The binder covers a mostly helical face of an acyl carrier protein from Pseudoxanthomonas, together with the strand and loops that run beside it.

Target sequence: MNEKDRILDRLRTMLQERFDADPNQVTEETKLSQLGVDSILMADMMIDIESDLDFTFKTLDLPKNPSVGDVVRLIQESMQPAG

The binder is a nanobody with this starting sequence: QVQLQESGGGLVQTGGSLRLSCKASGRTDDIDLMAWSRQAPGKQREFVASIHLRTDGTYYSGSVKGRFTVSRDNAKETVYLQMNDLKPEDSAVYYCAAIYLSDSDDGWGLQLYWGRGTQVTVSS

Structure prediction before any mutation:
Amino acid sequence: MNEKDRILDRLRTMLQERFDADPNQVTEETKLSQLGVDSILMADMMIDIESDLDFTFKTLDLPKNPSVGDVVRLIQESMQPAG
Amino acid sequence: QVQLQESGGGLVQTGGSLRLSCKASGRTDDIDLMAWSRQAPGKQREFVASIHLRTDGTYYSGSVKGRFTVSRDNAKETVYLQMNDLKPEDSAVYYCAAIYLSDSDDGWGLQLYWGRGTQVTVSS
């Protein structure tokens, strides 16, 4: 399983547990707003993501009306070694 | 920047209790959430509990729900983790985190800071 798929699966699980989202209906194109996730709830979930995927955020910036794919991309970028 | 100092860790027997504290200093008046995570040797860090400092809303991981309670003291800028009915699998370094949020027309911003951790060891 590649890194992106692992991240996406973990996000689906967290979204199901926290927001009762059907993981079979969550794609990279799904908007967090459609799942009832706001910036406060996302921050709560990010602590869990950082712990679960063993990486460290310092600062996280997402676009307005972010999608699940935006979160996956940001996590992947945060896991890359410094250049 | 905020500094976080955890305390209250130690050695305790199975079934015992401990109370952890996390004192925030520096930039503290605009923290939105505080949280606890833990990491045992050779394992991934895992989320434990969080508290929203404006609403006192709390969230717990399934492994600790019903046994652990997160709370706060605004006057002391301190968040607590009360740990009851401790088990050997609760042994870990416990870390405190502080989260700052922004939500603007240009997007969402988040800053996350971790403390140094405090060791909890639960013996059989």
């Amino acid at each position: 399983m590649n890194e992106k798929d692992r991240i996406l699966d973990r996000l689906r699980t967290m979204l199901q547990e926290r927001f009762d989202a059907d993981p079979n209906q969550v794609t990279e194109e799904t908007k967090l707003s459609q799942l009832g996730v706001d910036s406060i709830l996302m921050a709560d979930m990010m602590i869990d993501i950082e712990s679960d995927l063993d990486f460290t955020f310092k600062t996280l910036d997402l676009p307005k009306n972010p999608s699940v794919g935006d979160v996956v991309r940001l996590i992947q970028e945060s896991m890359q070694p410094a250049g | 920047q905020v500094q976080l100092q955890e305390s209250g860790g130690g050695l305790v027997q199975t079934g015992g209790s401990l109370r952890l504290s996390c004192k925030a200093s520096g930039r503290t008046d605009d923290i939105d959430l505080m949280a606890w995570s833990r990491q045992a040797p050779g394992k991934q860090r895992e989320f434990v509990a969080s508290i929203h400092l404006r609403t006192d809303g709390t969230y717990y991981s399934g492994s600790v729900k019903g046994r652990f309670t997160v709370s706060r003291d605004n006057a002391k800028e301190t968040v607590y983790l009360q740990m009851n009915d401790l088990k050997p699998e609760d042994s870990a370094v416990y870390y405190c985190a502080a989260i700052y949020l922004s939500d603007s027309d240009d997007g969402w911003g988040l800053q996350l800071y971790w403390g140094r951790g405090t060791q909890v060891t639960v013996s059989s």

Numbering runs sequentially along each chain, with no antibody scheme. All structures and binding outcomes here are computed, not measured. The starting design, which has no reliable modelled pose, is the first running best.

Step 1 is Asp106 to Trp in the binder's CDR3: predicted binding is down against the running best. A small acid becomes a large aromatic, but neither version docks convincingly, so contacts cannot explain the drop.

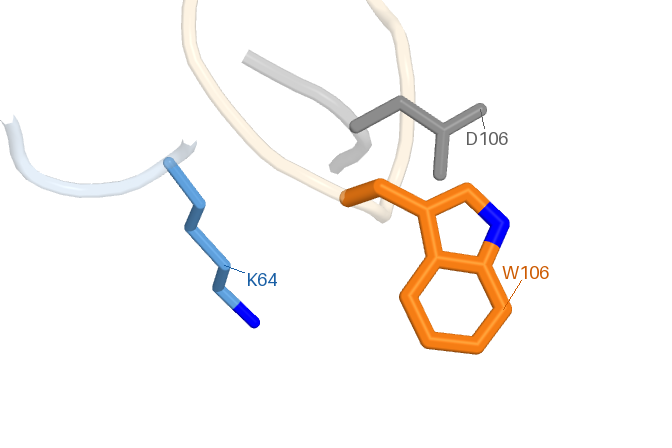
Asp106 to Trp near target Lys64, with the old side chain gray, the new one orange and target residues blue. These views use one predicted model apiece and draw its polar contacts as dashes; the text follows the consensus of the predictions, so the two can differ.

Step 2 combines Tyr59 to Asp in CDR2 with Leu110 to Arg in CDR3, and the computed verdict is a loss. Both put charge in place of a largely hydrophobic side chain. The pose stays uncertain, and neither substitution can be singled out.

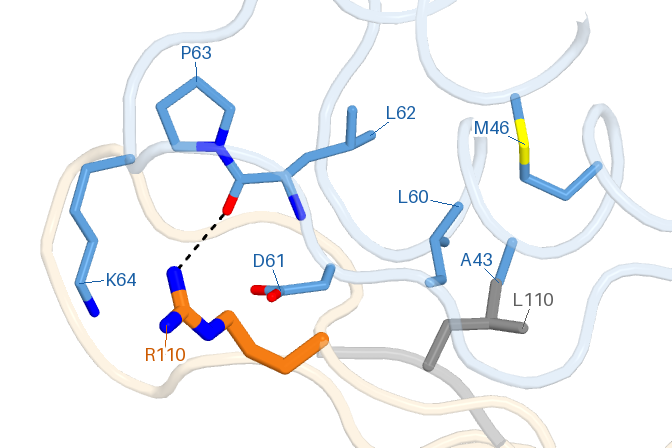
Leu110 to Arg with target Ala43, Met46 and Leu60 through Lys64.

Step 3, Leu101 to Ile in CDR3, is predicted to bind more tightly than the running best. A credible pose appears, with Ile101 resting on target Ser39, Ile40 and Ala43. Ile branches closer to the backbone than Leu, which may suit this patch of helix. Ile101 is carried forward.

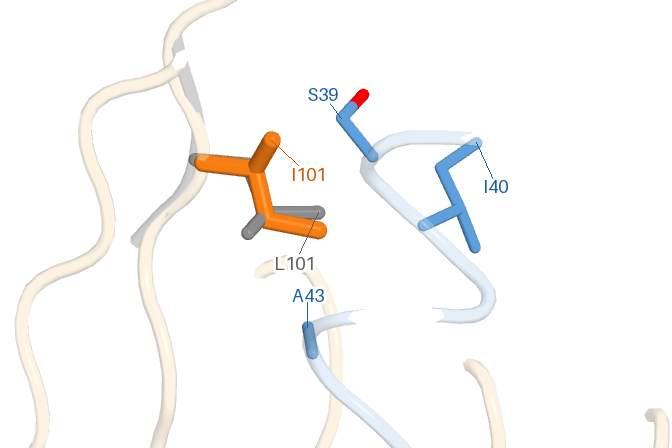
Leu101 to Ile with target Ser39, Ile40 and Ala43.

In step 4, with Ala35 to Met in CDR1 and Leu112 to His in CDR3, the modelled grip is far looser than before. Ala35 lies against target Ile47, while Leu112 touches target Phe57 and shares a backbone hydrogen bond with target Lys58. The variant has no dependable pose. Crowding by Met, polarity from His, or both could be responsible.

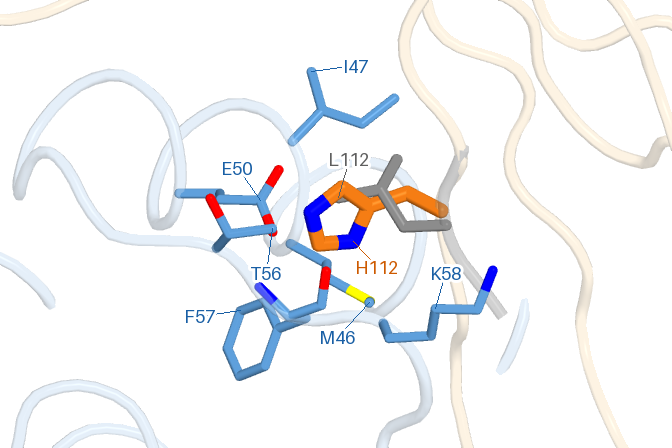
Leu112 to His, laid onto the earlier design's pose, with target Met46, Ile47, Phe57 and Lys58.

Step 5 pairs Leu33 to Phe in CDR1 with Ser50 to Glu in CDR2: predicted binding is down. Leu33 sits on target Asp44 and Ile47, and Ser50 hydrogen-bonds to that same Asp44. With the substitutions, the pose becomes uncertain. Glu would bring one acid up to another, although the bulk of Phe may also matter.

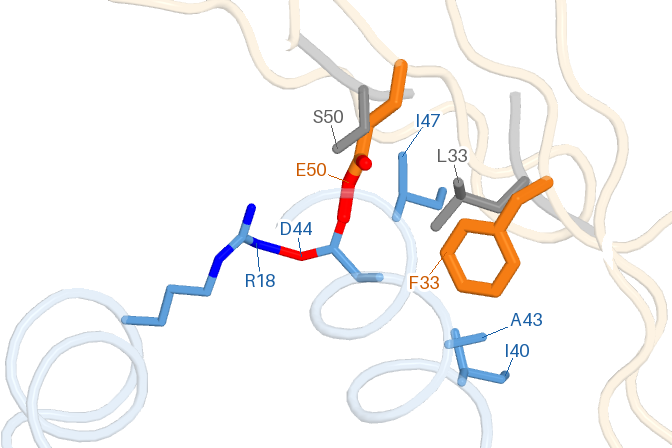
Leu33 to Phe and Ser50 to Glu with target Ile40, Asp44 and Ile47.

Step 6 tests Arg54 to Lys in CDR2, and the computed verdict is neutral. Neither basic side chain holds a lasting contact with the target. Binder Leu110 picks up target Met42 with no evident benefit, and Arg54 stays.

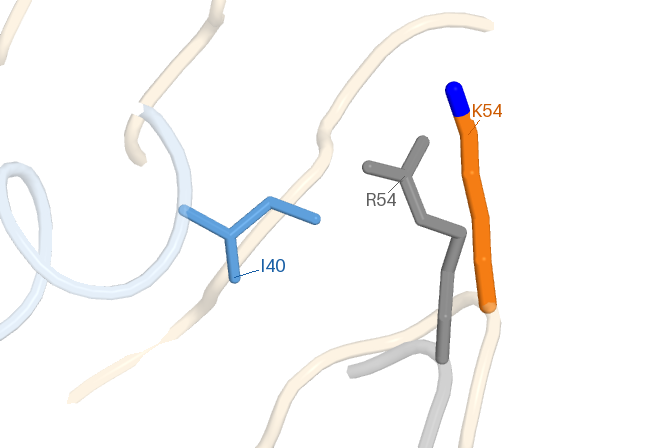
Arg54 to Lys near target Ile40.

Step 7, Trp108 to Ile with Gly109 to Thr in CDR3, is predicted to bind more tightly than the running best. Trp108 spreads over target Leu32, Asp38, Ser39, Met42, Leu62 and Pro66. Ile108 covers less, keeping Ser39, Pro66 and the backbone hydrogen bond to Leu62. Gly109 only grazes target Leu60 and Asp61, whereas Thr109 hydrogen-bonds to Asp61. That bond may help, as may the liking of both new residues for an extended backbone, but their effects are not separated. Both are kept.

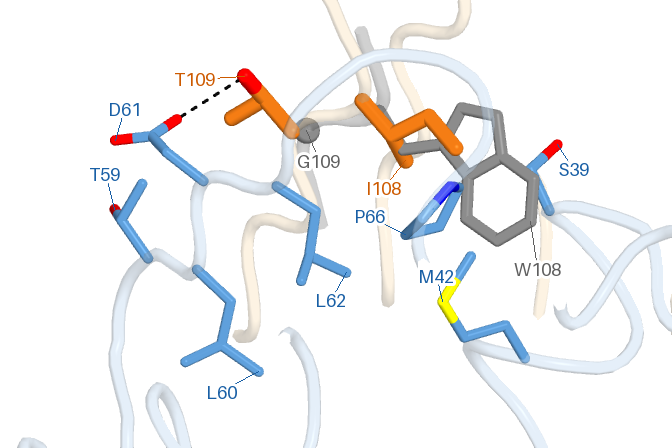
Trp108 to Ile and Gly109 to Thr with target Ser39, Met42, Asp61, Leu62 and Pro66.

In step 8, the Leu110 to Ile variant's modelled grip is no tighter or looser than before. Ile110 keeps target Ala43 and the backbone hydrogen bond to target Leu60, but gives up packing against Met46 and Leu60. A backbone hydrogen bond from framework Arg45 to target Ser51 appears and may compensate. Leu110 remains for the next step.

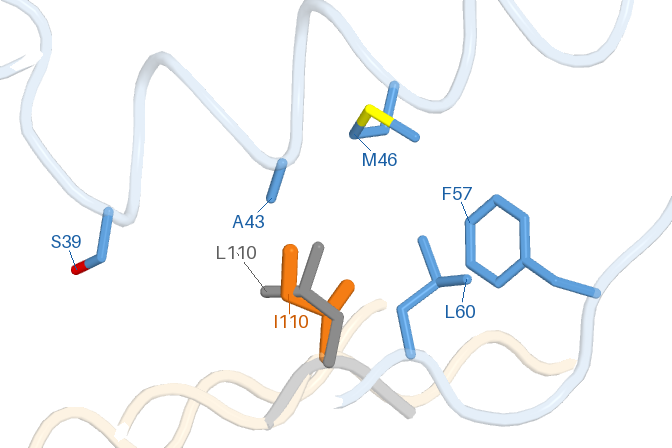
Leu110 to Ile with target Ala43, Met46 and Leu60.

Step 9 is His52 to Ile in CDR2: predicted binding is up. His52 touches target Ile40 and Asp44, while Ile52 touches only Ile40, and binder Leu110 gains target Met42. A nonpolar side chain is plausibly a better partner for Ile40 than a polar ring. Ile52 joins the running best.

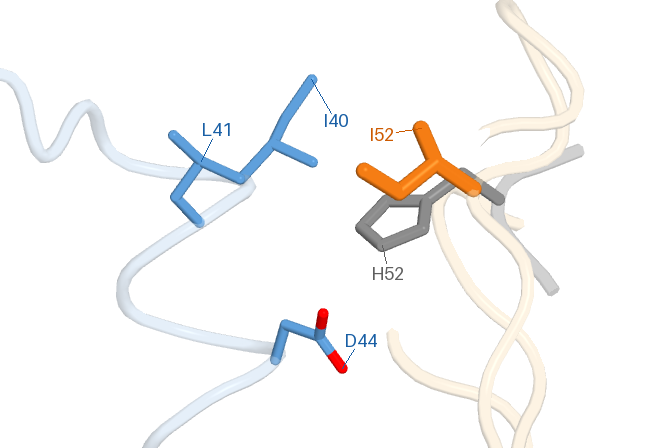
His52 to Ile with target Ile40, Leu41 and Asp44.

Step 10 tests Ile101 to Phe, and the computed verdict is a large loss. Of target Ser39, Ile40 and Ala43, the ring retains only Ser39. Binder Asp103 and Ile108 also lose their packing on Ser39, and Ile108 leaves target Met42. New backbone hydrogen bonds, from binder Arg45 to target Ser51 and binder Ser104 to target Lys64, do not make up for this. The ring appears too large to fit without displacing its neighbors.

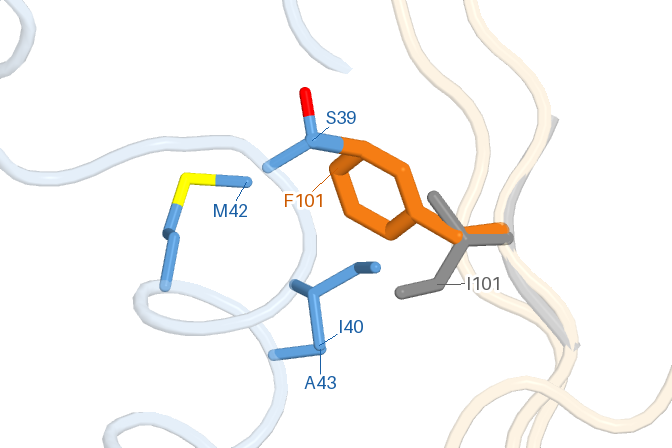
Ile101 to Phe with target Ser39, Ile40, Met42 and Ala43.

Step 11, Asp106 to Glu, is predicted to be on par with the running best. The charge is unchanged and neither acid engages the target consistently, so Asp106 stays.

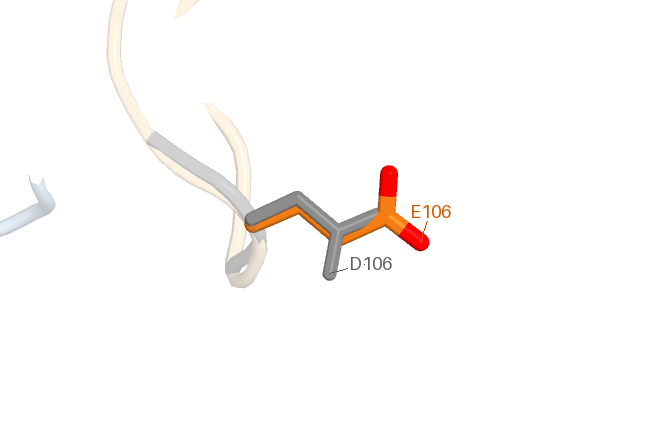
Asp106 to Glu, with no target residue close enough to be drawn.

In step 12, with Ile99 to Tyr in CDR3, the modelled grip is looser than before. Either residue contacts target Ile47, which binder Leu33 now reaches too. However, binder Leu110 loses target Met42 and Met46, and binder Leu112 loses its backbone hydrogen bond to target Lys58. The larger side chain seems to push this stretch of CDR3 out of place.

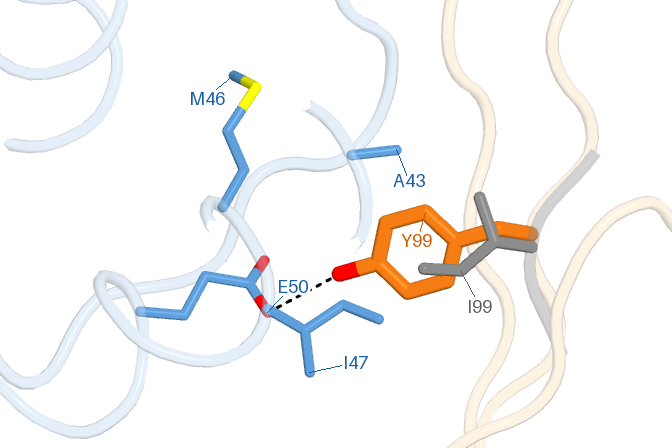
Ile99 to Tyr with target Ala43, Met46, Ile47 and Glu50.

Step 13 brings together Leu33 to Ile, Ile101 to Val, Gly107 to Arg and Leu110 to Ile: predicted binding is up. Ile33 adds target Ile40 and Ala43 to its contact with Asp44, and neighboring binder Asp32 gains Ile40. Val101 holds target Ser39 and Ile40 but releases Ala43. Arg107, like Gly, only skims the target around Leu62 to Lys64. Ile110 trades packing on target Met42, Met46 and Leu60 for Phe57, keeping Ala43 and its backbone bond. Closer enclosure of Ile40 may explain the gain, but no substitution can take the credit, and Ile110 alone was neutral earlier. All are carried forward.

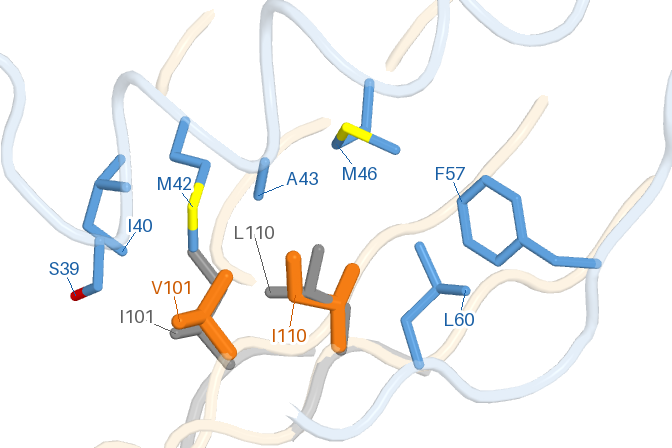
Leu110 to Ile and Ile101 to Val with target Ser39, Ile40, Ala43, Phe57 and Leu60.

Step 14 tests Asp32 to Asn in CDR1, and the computed verdict is neutral. These similarly shaped side chains both lean on target Ile40, which suggests that the charge matters little. Asp32 is retained.

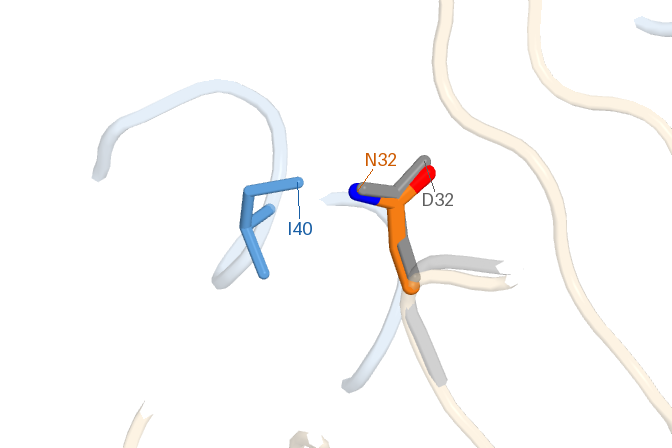
Asp32 to Asn with target Ile40.

Step 15, Asp105 to Pro with Asp106 to Glu in CDR3, is expected to be on par with the running best. Both positions merely brush target Lys64 before and after. A faint contact between position 106 and target Pro63 disappears, as does the packing of binder Leu112 on target Ile47, at no clear cost. Neither substitution is kept.

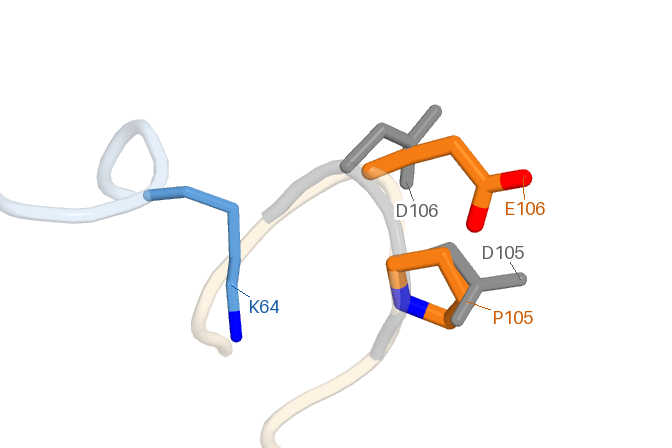
Asp105 to Pro and Asp106 to Glu near target Lys64.

In step 16, with Asp32 to Phe, Val101 to Tyr, Ser104 to Phe and Arg107 to Phe, the modelled grip is far looser than before. Phe32 still touches target Ile40, and Phe104 keeps the backbone hydrogen bond to target Lys64. Tyr101 retains Val's contacts and adds a hydrogen bond to target Ser39, while Phe107 settles on target Asp61. Binder Ile99, Ile110 and Gln111 gain target Ala43, Met42 and Thr59, respectively. Yet binder Asp103 loses its hydrogen bond to Ser39, and binder Ile108 loses Ser39 and Met42. The resemblance to step 10 points to the ring at 101, though the other substitutions may contribute.

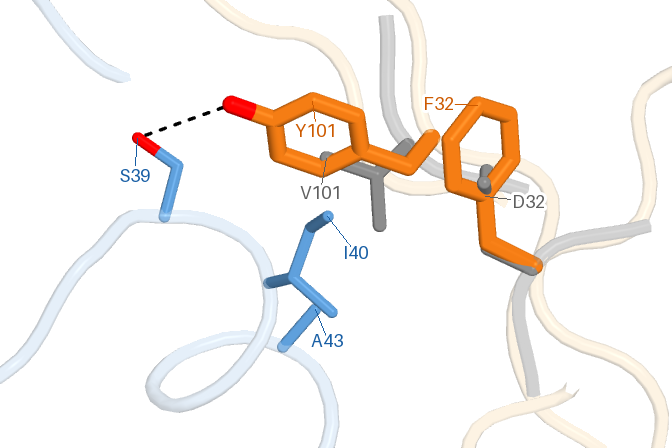
Val101 to Tyr and Asp32 to Phe with target Ser39, Ile40 and Ala43.

The best design overall is the one from step 13, which has a confidently modelled interface and is predicted to bind far better than the start. It carries Ile33, Ile52, Val101, Arg107, Ile108, Thr109 and Ile110.

Final sequence: QVQLQESGGGLVQTGGSLRLSCKASGRTDDIDIMAWSRQAPGKQREFVASIILRTDGTYYSGSVKGRFTVSRDNAKETVYLQMNDLKPEDSAVYYCAAIYVSDSDDRITIQLYWGRGTQVTVSS

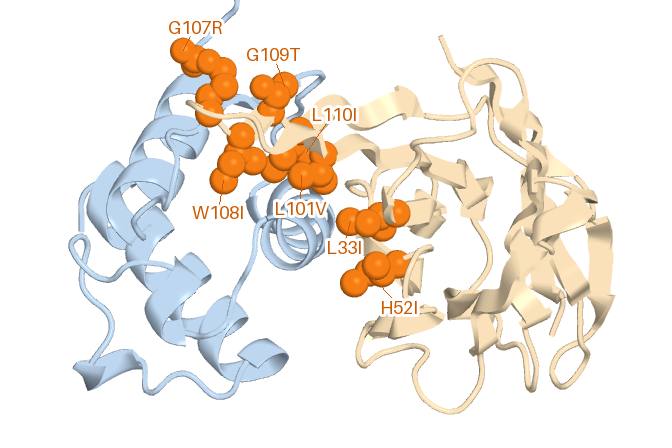
The whole final complex, with the target pale blue, the binder pale orange and side chains that differ from the start as orange spheres.

The predictions favor compact, branched hydrophobic side chains against the target helix from Ser39 to Ile47. Binder Ile33, Ile52 and Val101 gather around target Ile40, and binder Ile99, Leu112 and framework Phe47 cover target Ile47. Position 101 does best with Ile or Val, while 110 accepts Leu or Ile.

They also favor an extended CDR3 along the target strand, where binder Ile108, Ile110 and Leu112 form backbone hydrogen bonds with target Leu62, Leu60 and Lys58. Polar contacts complete the modelled interface: binder Ser50 and Thr109 offer small hydroxyl side chains to target Asp44 and Asp61, and binder Asp103 bonds to target Ser39 and forms a salt bridge with Lys64. Binder positions 32, 54 and 106 tolerate conservative swaps.

The clearest thing to avoid is an aromatic ring at binder position 99 or 101, where extra bulk is predicted to cost neighboring contacts. Trp at 106 also fares worse, for no visible reason. Met35, His112, Phe33, Glu50, Asp59 and Arg110 deserve caution, though each appears only as part of an unfavorable pair.